The surface this binder covers is a loop on the target that mixes polar, nonpolar and positively charged side chains, flanked by stretches of helix that add more positive charge. The target is a bacterial HNH domain-containing protein, and the sequence used may be only one domain of it. HNH domains are best known from enzymes that cut DNA. The binder is a nanobody, a single antibody domain that reads its target mostly through three loops, CDR1 to CDR3. Structures and outcomes alike were computed, not measured, so every verdict below is a prediction, and whether any of these designs really binds is unknown.

Target sequence: MIPKVKRIRLKGVALKKLCEAVYDRDSGLCVNCSRFVEPGVKPHHEPLKSQGGQDRLEDMAMLCNDCHYLRHNAAEGVVIGQKVKAYLSTKYDHQE
Starting binder: EVQLQESGGGLVQAGGSLRLSCAASGRTISDYNVGWFRQAPGKEREFVAEIMWDDGTTYYADSVKGRFTISRDNAKNTVYLQMNSLKPEDTAVYYCAAWQYGRPDKIYWGQGTQVTVSS

Predicted starting complex, target first:
Amino acid sequence: MIPKVKRIRLKGVALKKLCEAVYDRDSGLCVNCSRFVEPGVKPHHEPLKSQGGQDRLEDMAMLCNDCHYLRHNAAEGVVIGQKVKAYLSTKYDHQE
Amino acid sequence: EVQLQESGGGLVQAGGSLRLSCAASGRTISDYNVGWFRQAPGKEREFVAEIMWDDGTTYYADSVKGRFTISRDNAKNTVYLQMNSLKPEDTAVYYCAAWQYGRPDKIYWGQGTQVTVSS
Repeated sequence: MIPKVKRIRLKGVALKKLCEAVYDRDSGLCVNCSRFVEPGVKPHHEPLKSQGGQDRLEDMAMLCNDCHYLRHNAAEGVVIGQKVKAYLSTKYDHQE
Repeated sequence: EVQLQESGGGLVQAGGSLRLSCAASGRTISDYNVGWFRQAPGKEREFVAEIMWDDGTTYYADSVKGRFTISRDNAKNTVYLQMNSLKPEDTAVYYCAAWQYGRPDKIYWGQGTQVTVSS
């Protein structure tokens, strides 16, 4: 019963530009812990790519490697995902 | 708004030491994560060190580990970068920056202080 969702997946230069835009939007800081994230670290998808997260600004945010690991591998990862989703909602779900 | 002013830069010979200061005004520095960044001519700005607001945990770029130490003096509302065993490749303008936990879209920057390491 899940409707088909148009999938956005990017490669090459387009993906690189998207990743740079995510990095710039987030000021190079981890959305969860606020540590500096080195340039070149790949943005995290929320929702996860396996759960429908797409290559677009509204589904992506910077996490440091430690928080990214926890998001995928630890119980507290649920809270990290919720914080990322809340953060992205402040950027894209805005109404007057 | 927090305002940041760096000081302590200058000319030093390789192997020497300098201590940079980042004095904050307008707000209490202990409410902020604070970092040092640097930019050499023709290069992009790069991370050097940071100190976290809550527990004071510090992190360093690999290129400066063991040589540089970041610290905070809350009574003076100031963050320091102690730079030892300086190398010519440490030559750059050094900037301090401050940002609040949970606010990744706003960083406050100082004006920068020049560090020049001669061989």

Numbering simply counts along each chain, so it won't match the usual antibody schemes. In the starting model, the binder's CDR3 did much of the work. W99 and I107 both lay against the target's L29, P104 sat on L29 and Y87, and D105 formed a salt bridge with K91. Y101 hydrogen-bonded to K83 and to the backbone of N32, while the backbone of G102 bonded to S34. From CDR2, E50 reached the backbone of F36, and M52 and Y59 rested on R35. Two framework residues, F37 and F47, packed against F36.

Round one was T57S, in CDR2. With this substitution, the predicted hold of the binder on the target was about unchanged. Neither the threonine nor the serine had a steady contact with the target. The swap removes one methyl group and keeps the hydroxyl, so a small effect is plausible. The parent sequence stayed as it was.

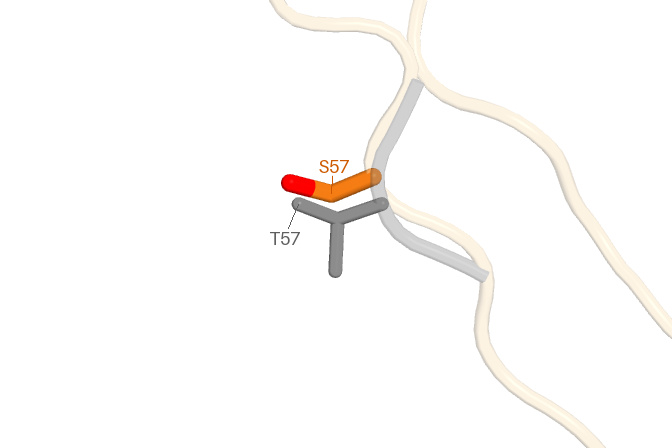
Close-up of T57S, with the old side chain in gray and the new one in orange; no target residue is close enough to be drawn. Throughout, dashed lines are the polar contacts of just the one model drawn; a bond that most other predictions lack is treated as absent in the text.

Round two was Y101M, in CDR3. With the methionine in place, predicted binding fell. Y101 had touched C33 and made hydrogen bonds to K83 and the backbone of N32; M101 kept only the contact with C33. M52 also lost its place on R35. The likely reason is that methionine's side chain can't replace the hydrogen bonds of tyrosine's hydroxyl. The parent sequence kept Y101.

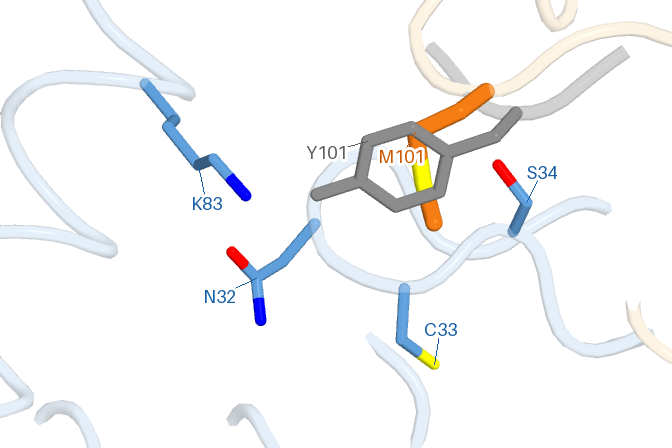
Close-up of Y101M, with the target's N32, C33, S34 and K83.

Round three was G102L, next door in CDR3. With leucine engineered in, the target was expected to find the binder a far looser partner. G102 had no side chain to offer, but its backbone hydrogen-bonded to S34. With L102 the model gave no dependable placement, so there were no new contacts to read. Leucine's added bulk probably didn't fit at this spot. G102 stayed.

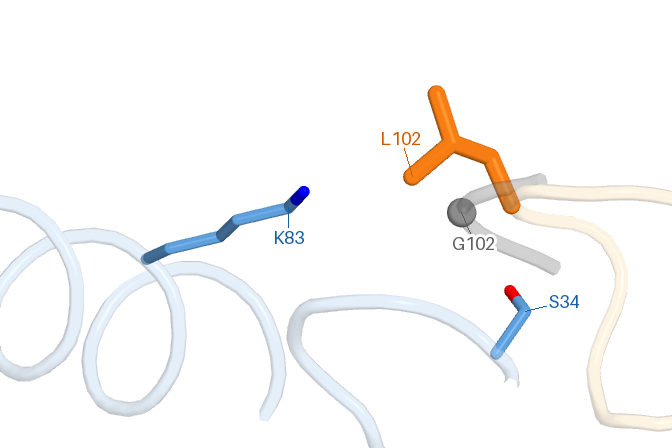
Close-up of G102L, with the target's S34 and K83.

Round four was I107P, near the end of CDR3. When it was introduced into the parent sequence, predicted binding to the target improved. I107 had packed against S27 and L29, and P107 kept only S27. Other binder residues gained contacts, though: M52 with S34, P104 with V31 and D105 with Y87. Proline is more rigid than isoleucine, which may have helped the loop settle, but that is an inference. I107P was carried forward.

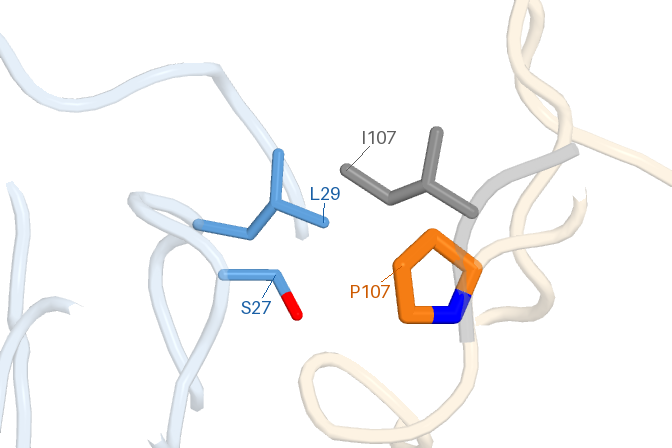
Close-up of I107P, with the target's S27 and L29.

Round five was R103E, in CDR3. With this substitution, the predicted hold on the target loosened greatly. The change reverses a charge, yet neither R103 nor E103 had a steady contact with the target. The only listed loss was M52's contact with S34, which seems too little to account for such a large drop. The contacts don't explain this one. The parent sequence kept R103.

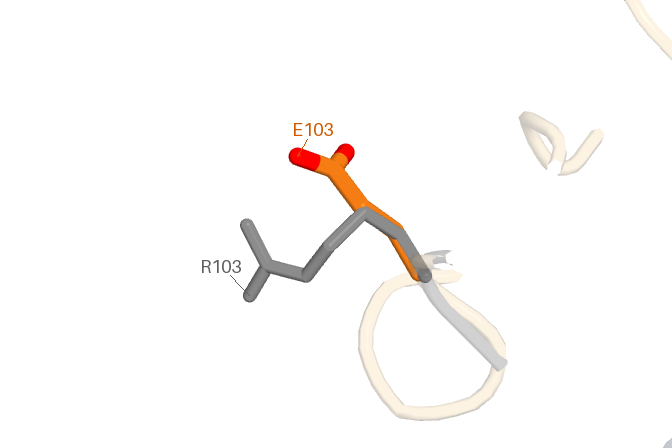
Close-up of R103E; no target residue is close enough to be drawn.

Round six was P104R, also in CDR3. With arginine in place, predicted binding fell far. P104 had nestled among D26, L29, V31 and Y87, and its backbone hydrogen-bonded to S27. No reliable arrangement came back for R104. A long, charged side chain is probably a poor substitute for a compact, nonpolar one here. P104 stayed.

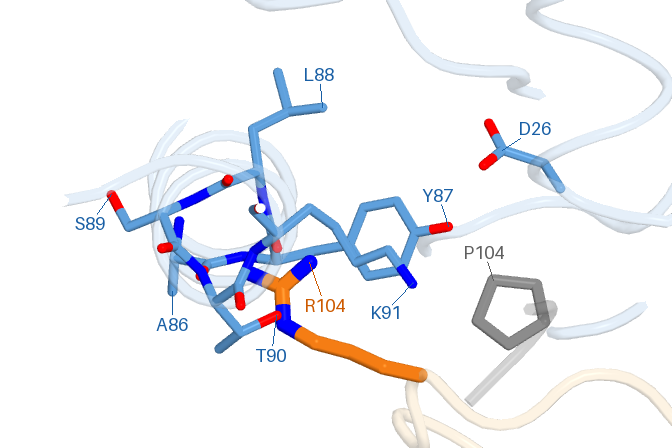
Close-up of P104R laid onto the earlier design's pose, with the target's D26, A86, Y87, L88, S89, T90 and K91.

Round seven was N33P, in CDR1. With proline engineered in, the target was expected to find the binder a far looser partner. N33 had made only light contact with S34, and P33 actually packed against that residue. W99 gained a contact with S27 too, but its side chain lost the hydrogen bond to the backbone of S34, and P107 came away from S27. The new packing apparently didn't make up for those losses. N33 stayed.

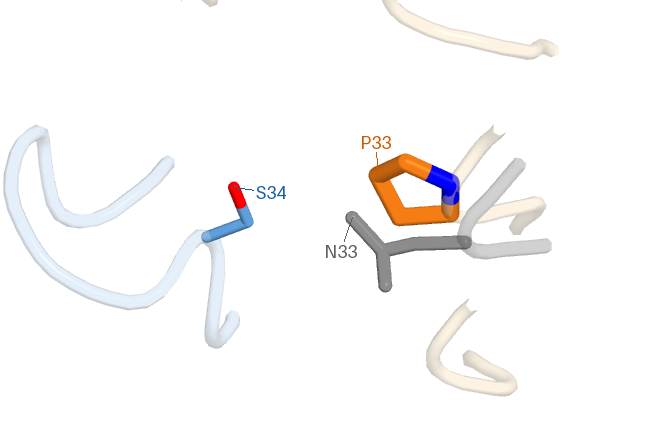
Close-up of N33P, with the target's S34.

Round eight was D105Y, in CDR3. When it was introduced into the parent sequence, predicted binding to the target declined sharply. D105 had touched Y87 and K91 and formed a salt bridge with K91. The model couldn't place Y105 with confidence. Tyrosine is normally neutral, so it can't supply the negative charge that paired with the lysine. D105 stayed.

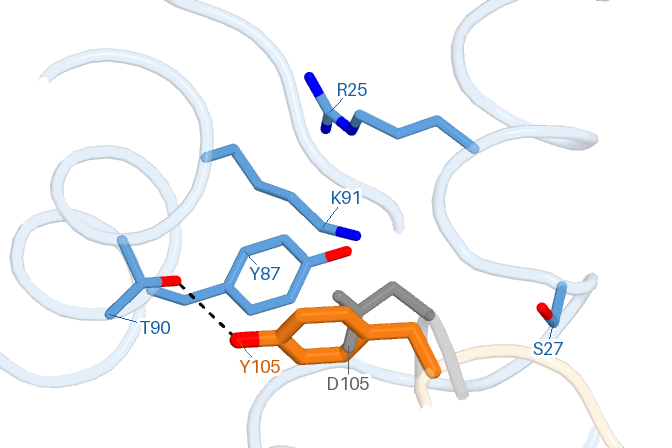
Close-up of D105Y, with the target's R25, S27, Y87, T90 and K91.

Round nine was N33Y, back in CDR1. With this substitution, the predicted hold on the target loosened greatly. Where N33 had lightly touched S34, tyrosine put a much larger aromatic ring, and no trustworthy pose resulted. Bulk is the likeliest problem, though without a pose that can't be confirmed. The parent sequence kept its asparagine.

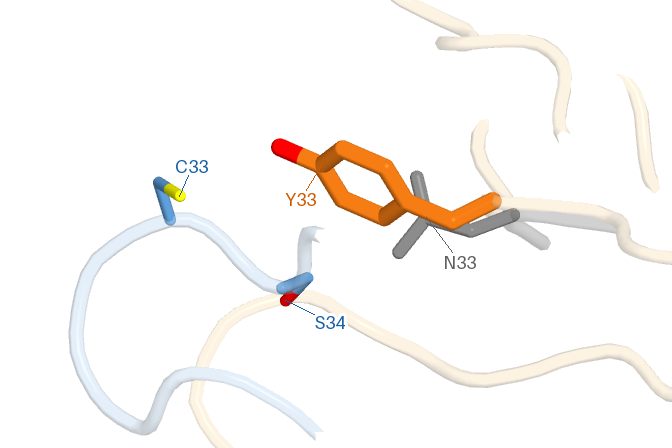
Close-up of N33Y, with the target's C33 and S34.

Round ten was P104G, in CDR3. With glycine in place, predicted binding fell far. The parent's proline still had its contacts with D26, L29, V31 and Y87, plus the backbone hydrogen bond to S27. G104 was not confidently placed. Glycine has no side chain with which to fill that nonpolar contact, which probably matters here. P104 stayed.

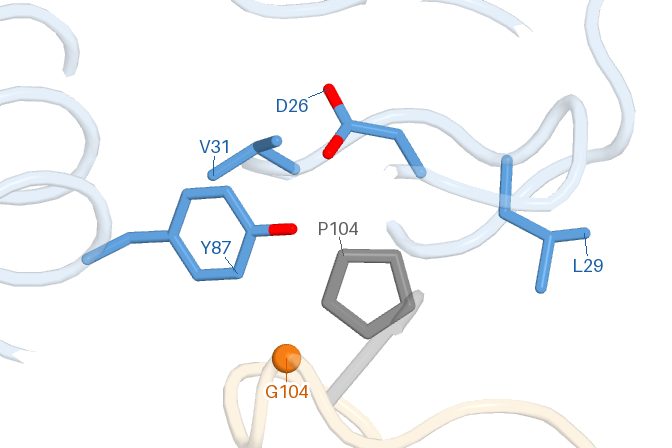
Close-up of P104G laid onto the earlier design's pose, with the target's D26, L29, V31 and Y87.

Round eleven was Y101W, in CDR3. With tryptophan engineered in, the target was expected to find the binder a looser partner. In the current parent, Y101 packed against N32 and C33. W101 instead hydrogen-bonded to the backbone of N32 and lay on K83, but M52 lost its contacts with both S34 and R35. The larger ring may have gained its own contacts at the expense of its neighbor's. Y101 stayed.

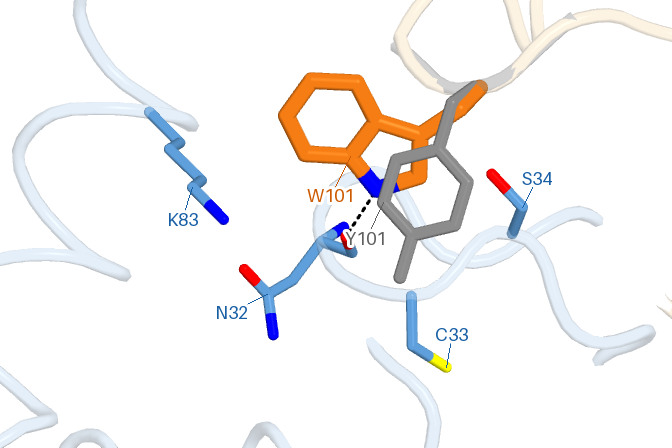
Close-up of Y101W, with the target's N32, C33, S34 and K83.

Round twelve was E50F, in CDR2. When it was introduced into the parent sequence, predicted binding to the target declined sharply. E50 had rested on R35, and its side chain hydrogen-bonded to the backbone of F36. F50 had no confident placement. Phenylalanine can neither make that hydrogen bond nor offer a negative charge beside the arginine. E50 stayed.

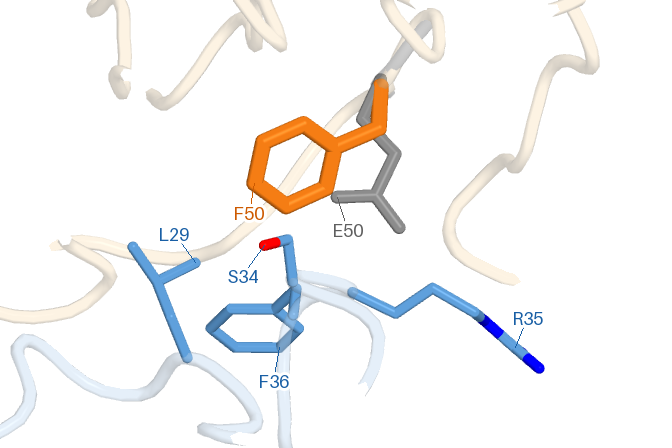
Close-up of E50F laid onto the earlier design's pose, with the target's L29, S34, R35 and F36.

Round thirteen was D105W, in CDR3. With this substitution, the predicted hold on the target loosened greatly. The contacts at stake were again those with Y87 and K91, including the salt bridge, and again the replacement gave no clear pose. Like tyrosine, tryptophan is large and lacks the negative charge. D105 stayed.

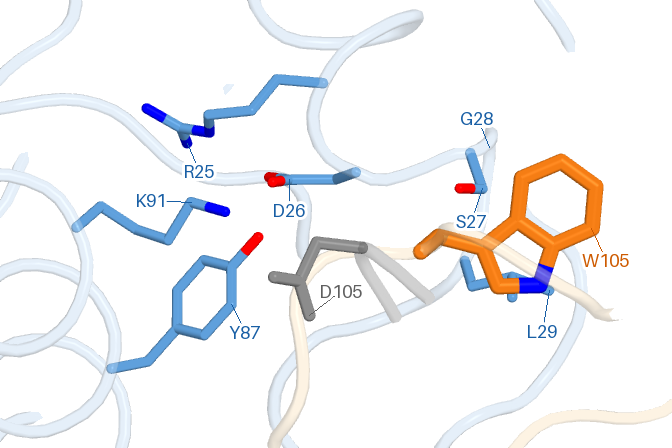
Close-up of D105W laid onto the earlier design's pose, with the target's R25, D26, S27, G28, L29, Y87 and K91.

Round fourteen was Y101D, in CDR3. With aspartate in place, predicted binding rose. Y101's packing on N32 and C33 gave way to a hydrogen bond between D101 and S34. Aspartate is smaller than tyrosine and negatively charged, which may suit a polar spot with the basic K83 nearby, although no contact with K83 was listed. Y101D joined I107P in the parent sequence.

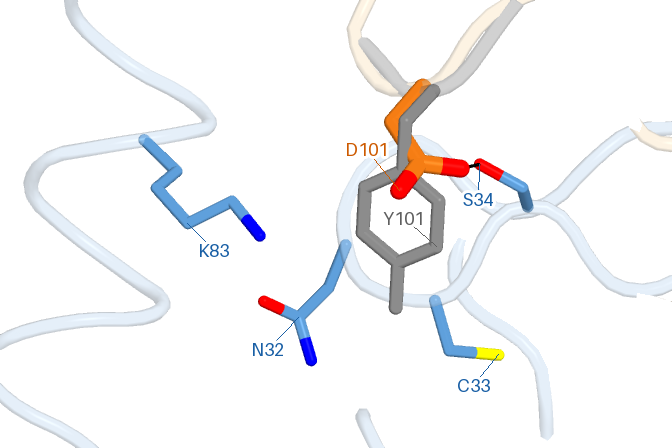
Close-up of Y101D, with the target's N32, C33, S34 and K83.

Round fifteen was Y59G, in CDR2. With glycine engineered in, the target was expected to find the binder a more or less unchanged partner. Y59 had packed against R35, while G59 touched nothing steadily, and M52 lost its contact with S34. Those losses would suggest a weaker interface, so the contacts don't explain the level result. The parent sequence kept Y59.

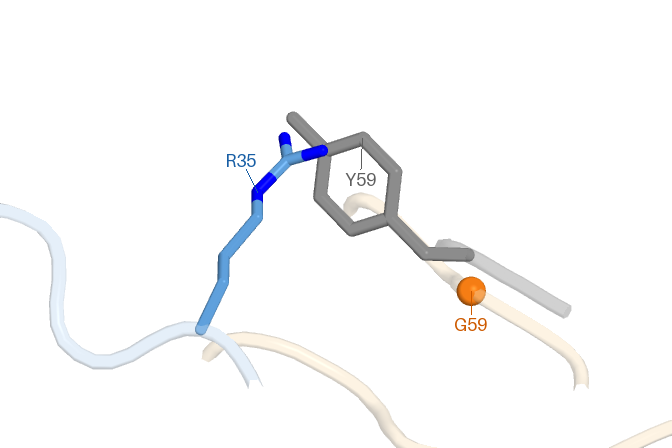
Close-up of Y59G, with the target's R35.

Round sixteen was D105S, in CDR3. When it was introduced into the parent sequence, predicted binding to the target declined sharply. Serine is small and polar, but it is neutral, so the salt bridge with K91 had no replacement. The model again offered no firm placement. With tyrosine and tryptophan already tried here, the missing negative charge is the simplest shared explanation. D105 stayed.

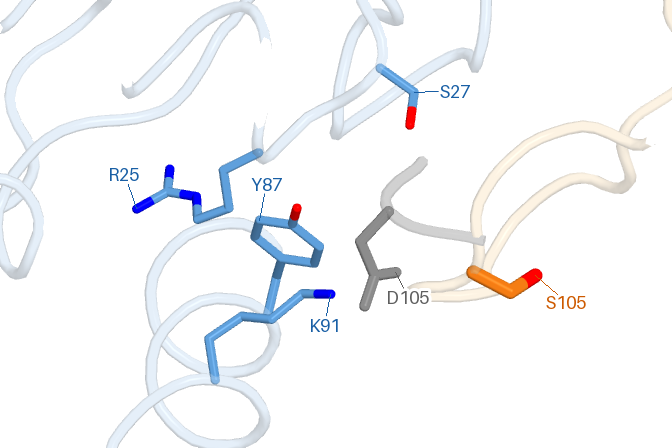
Close-up of D105S, with the target's R25, S27, Y87 and K91.

Round seventeen was W99N, in CDR3. With this substitution, the predicted hold on the target loosened greatly. W99 had packed against L29, and its side chain hydrogen-bonded to the backbone of S34. N99 had no settled pose. Asparagine is polar enough to hydrogen-bond, but it lacks the broad aromatic surface that covered L29. W99 stayed.

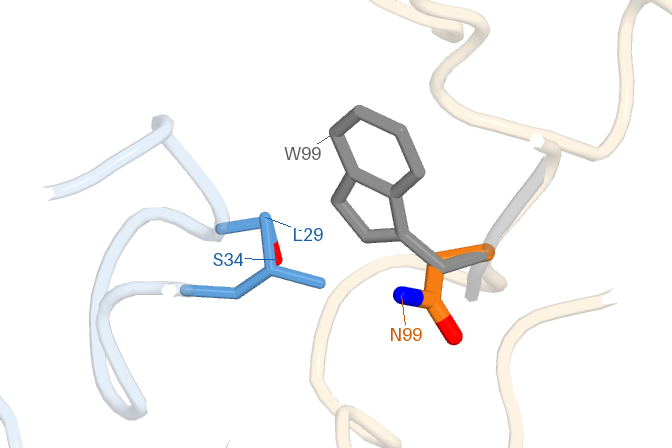
Close-up of W99N laid onto the earlier design's pose, with the target's L29 and S34.

Round eighteen was M52E, in CDR2. With glutamate in place, predicted binding fell far. M52 had packed against S34 and R35, and E52 could not be placed reliably. A negative charge near R35 might sound attractive, but this site probably relied on methionine's nonpolar contact. M52 stayed.

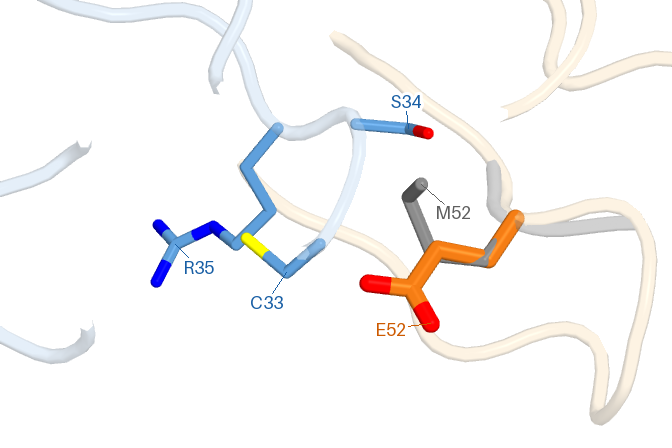
Close-up of M52E laid onto the earlier design's pose, with the target's C33, S34 and R35.

The best design overall was therefore the starting binder plus I107P and Y101D, predicted to bind far better than the start. In its confident model, E50 also formed a salt bridge with R35.

Final binder: EVQLQESGGGLVQAGGSLRLSCAASGRTISDYNVGWFRQAPGKEREFVAEIMWDDGTTYYADSVKGRFTISRDNAKNTVYLQMNSLKPEDTAVYYCAAWQDGRPDKPYWGQGTQVTVSS

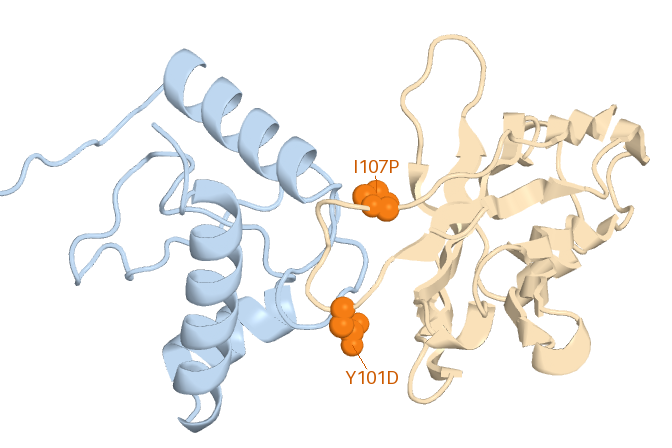
The whole final complex, with the target in pale blue, the binder in pale orange and the side chains that differ from the start as orange spheres.

So what does this target want from a binder? The predictions favor negative charge opposite its basic residues: D105 facing K91, where three neutral replacements all did far worse, and E50 beside R35 and the backbone of F36. They favor a compact proline at 104, among D26, L29, V31 and Y87, and a broad aromatic at 99 to cover L29 and reach S34. M52 looks best left nonpolar over S34 and R35, and its one charged replacement fared badly.

At 101, aspartate was favored over tyrosine, while methionine and tryptophan both ranked below tyrosine. At 107, proline was favored over isoleucine, even with fewer direct contacts of its own. Avoid bulk at G102, and be wary of changing N33, where both proline and tyrosine were costly. Leave R103 alone too, though why its charge reversal hurt remains unclear. Positions 57 and 59 looked more forgiving in the single change tried at each. F37 and F47 packed against F36 throughout the design's history but were never varied, so their importance is untested.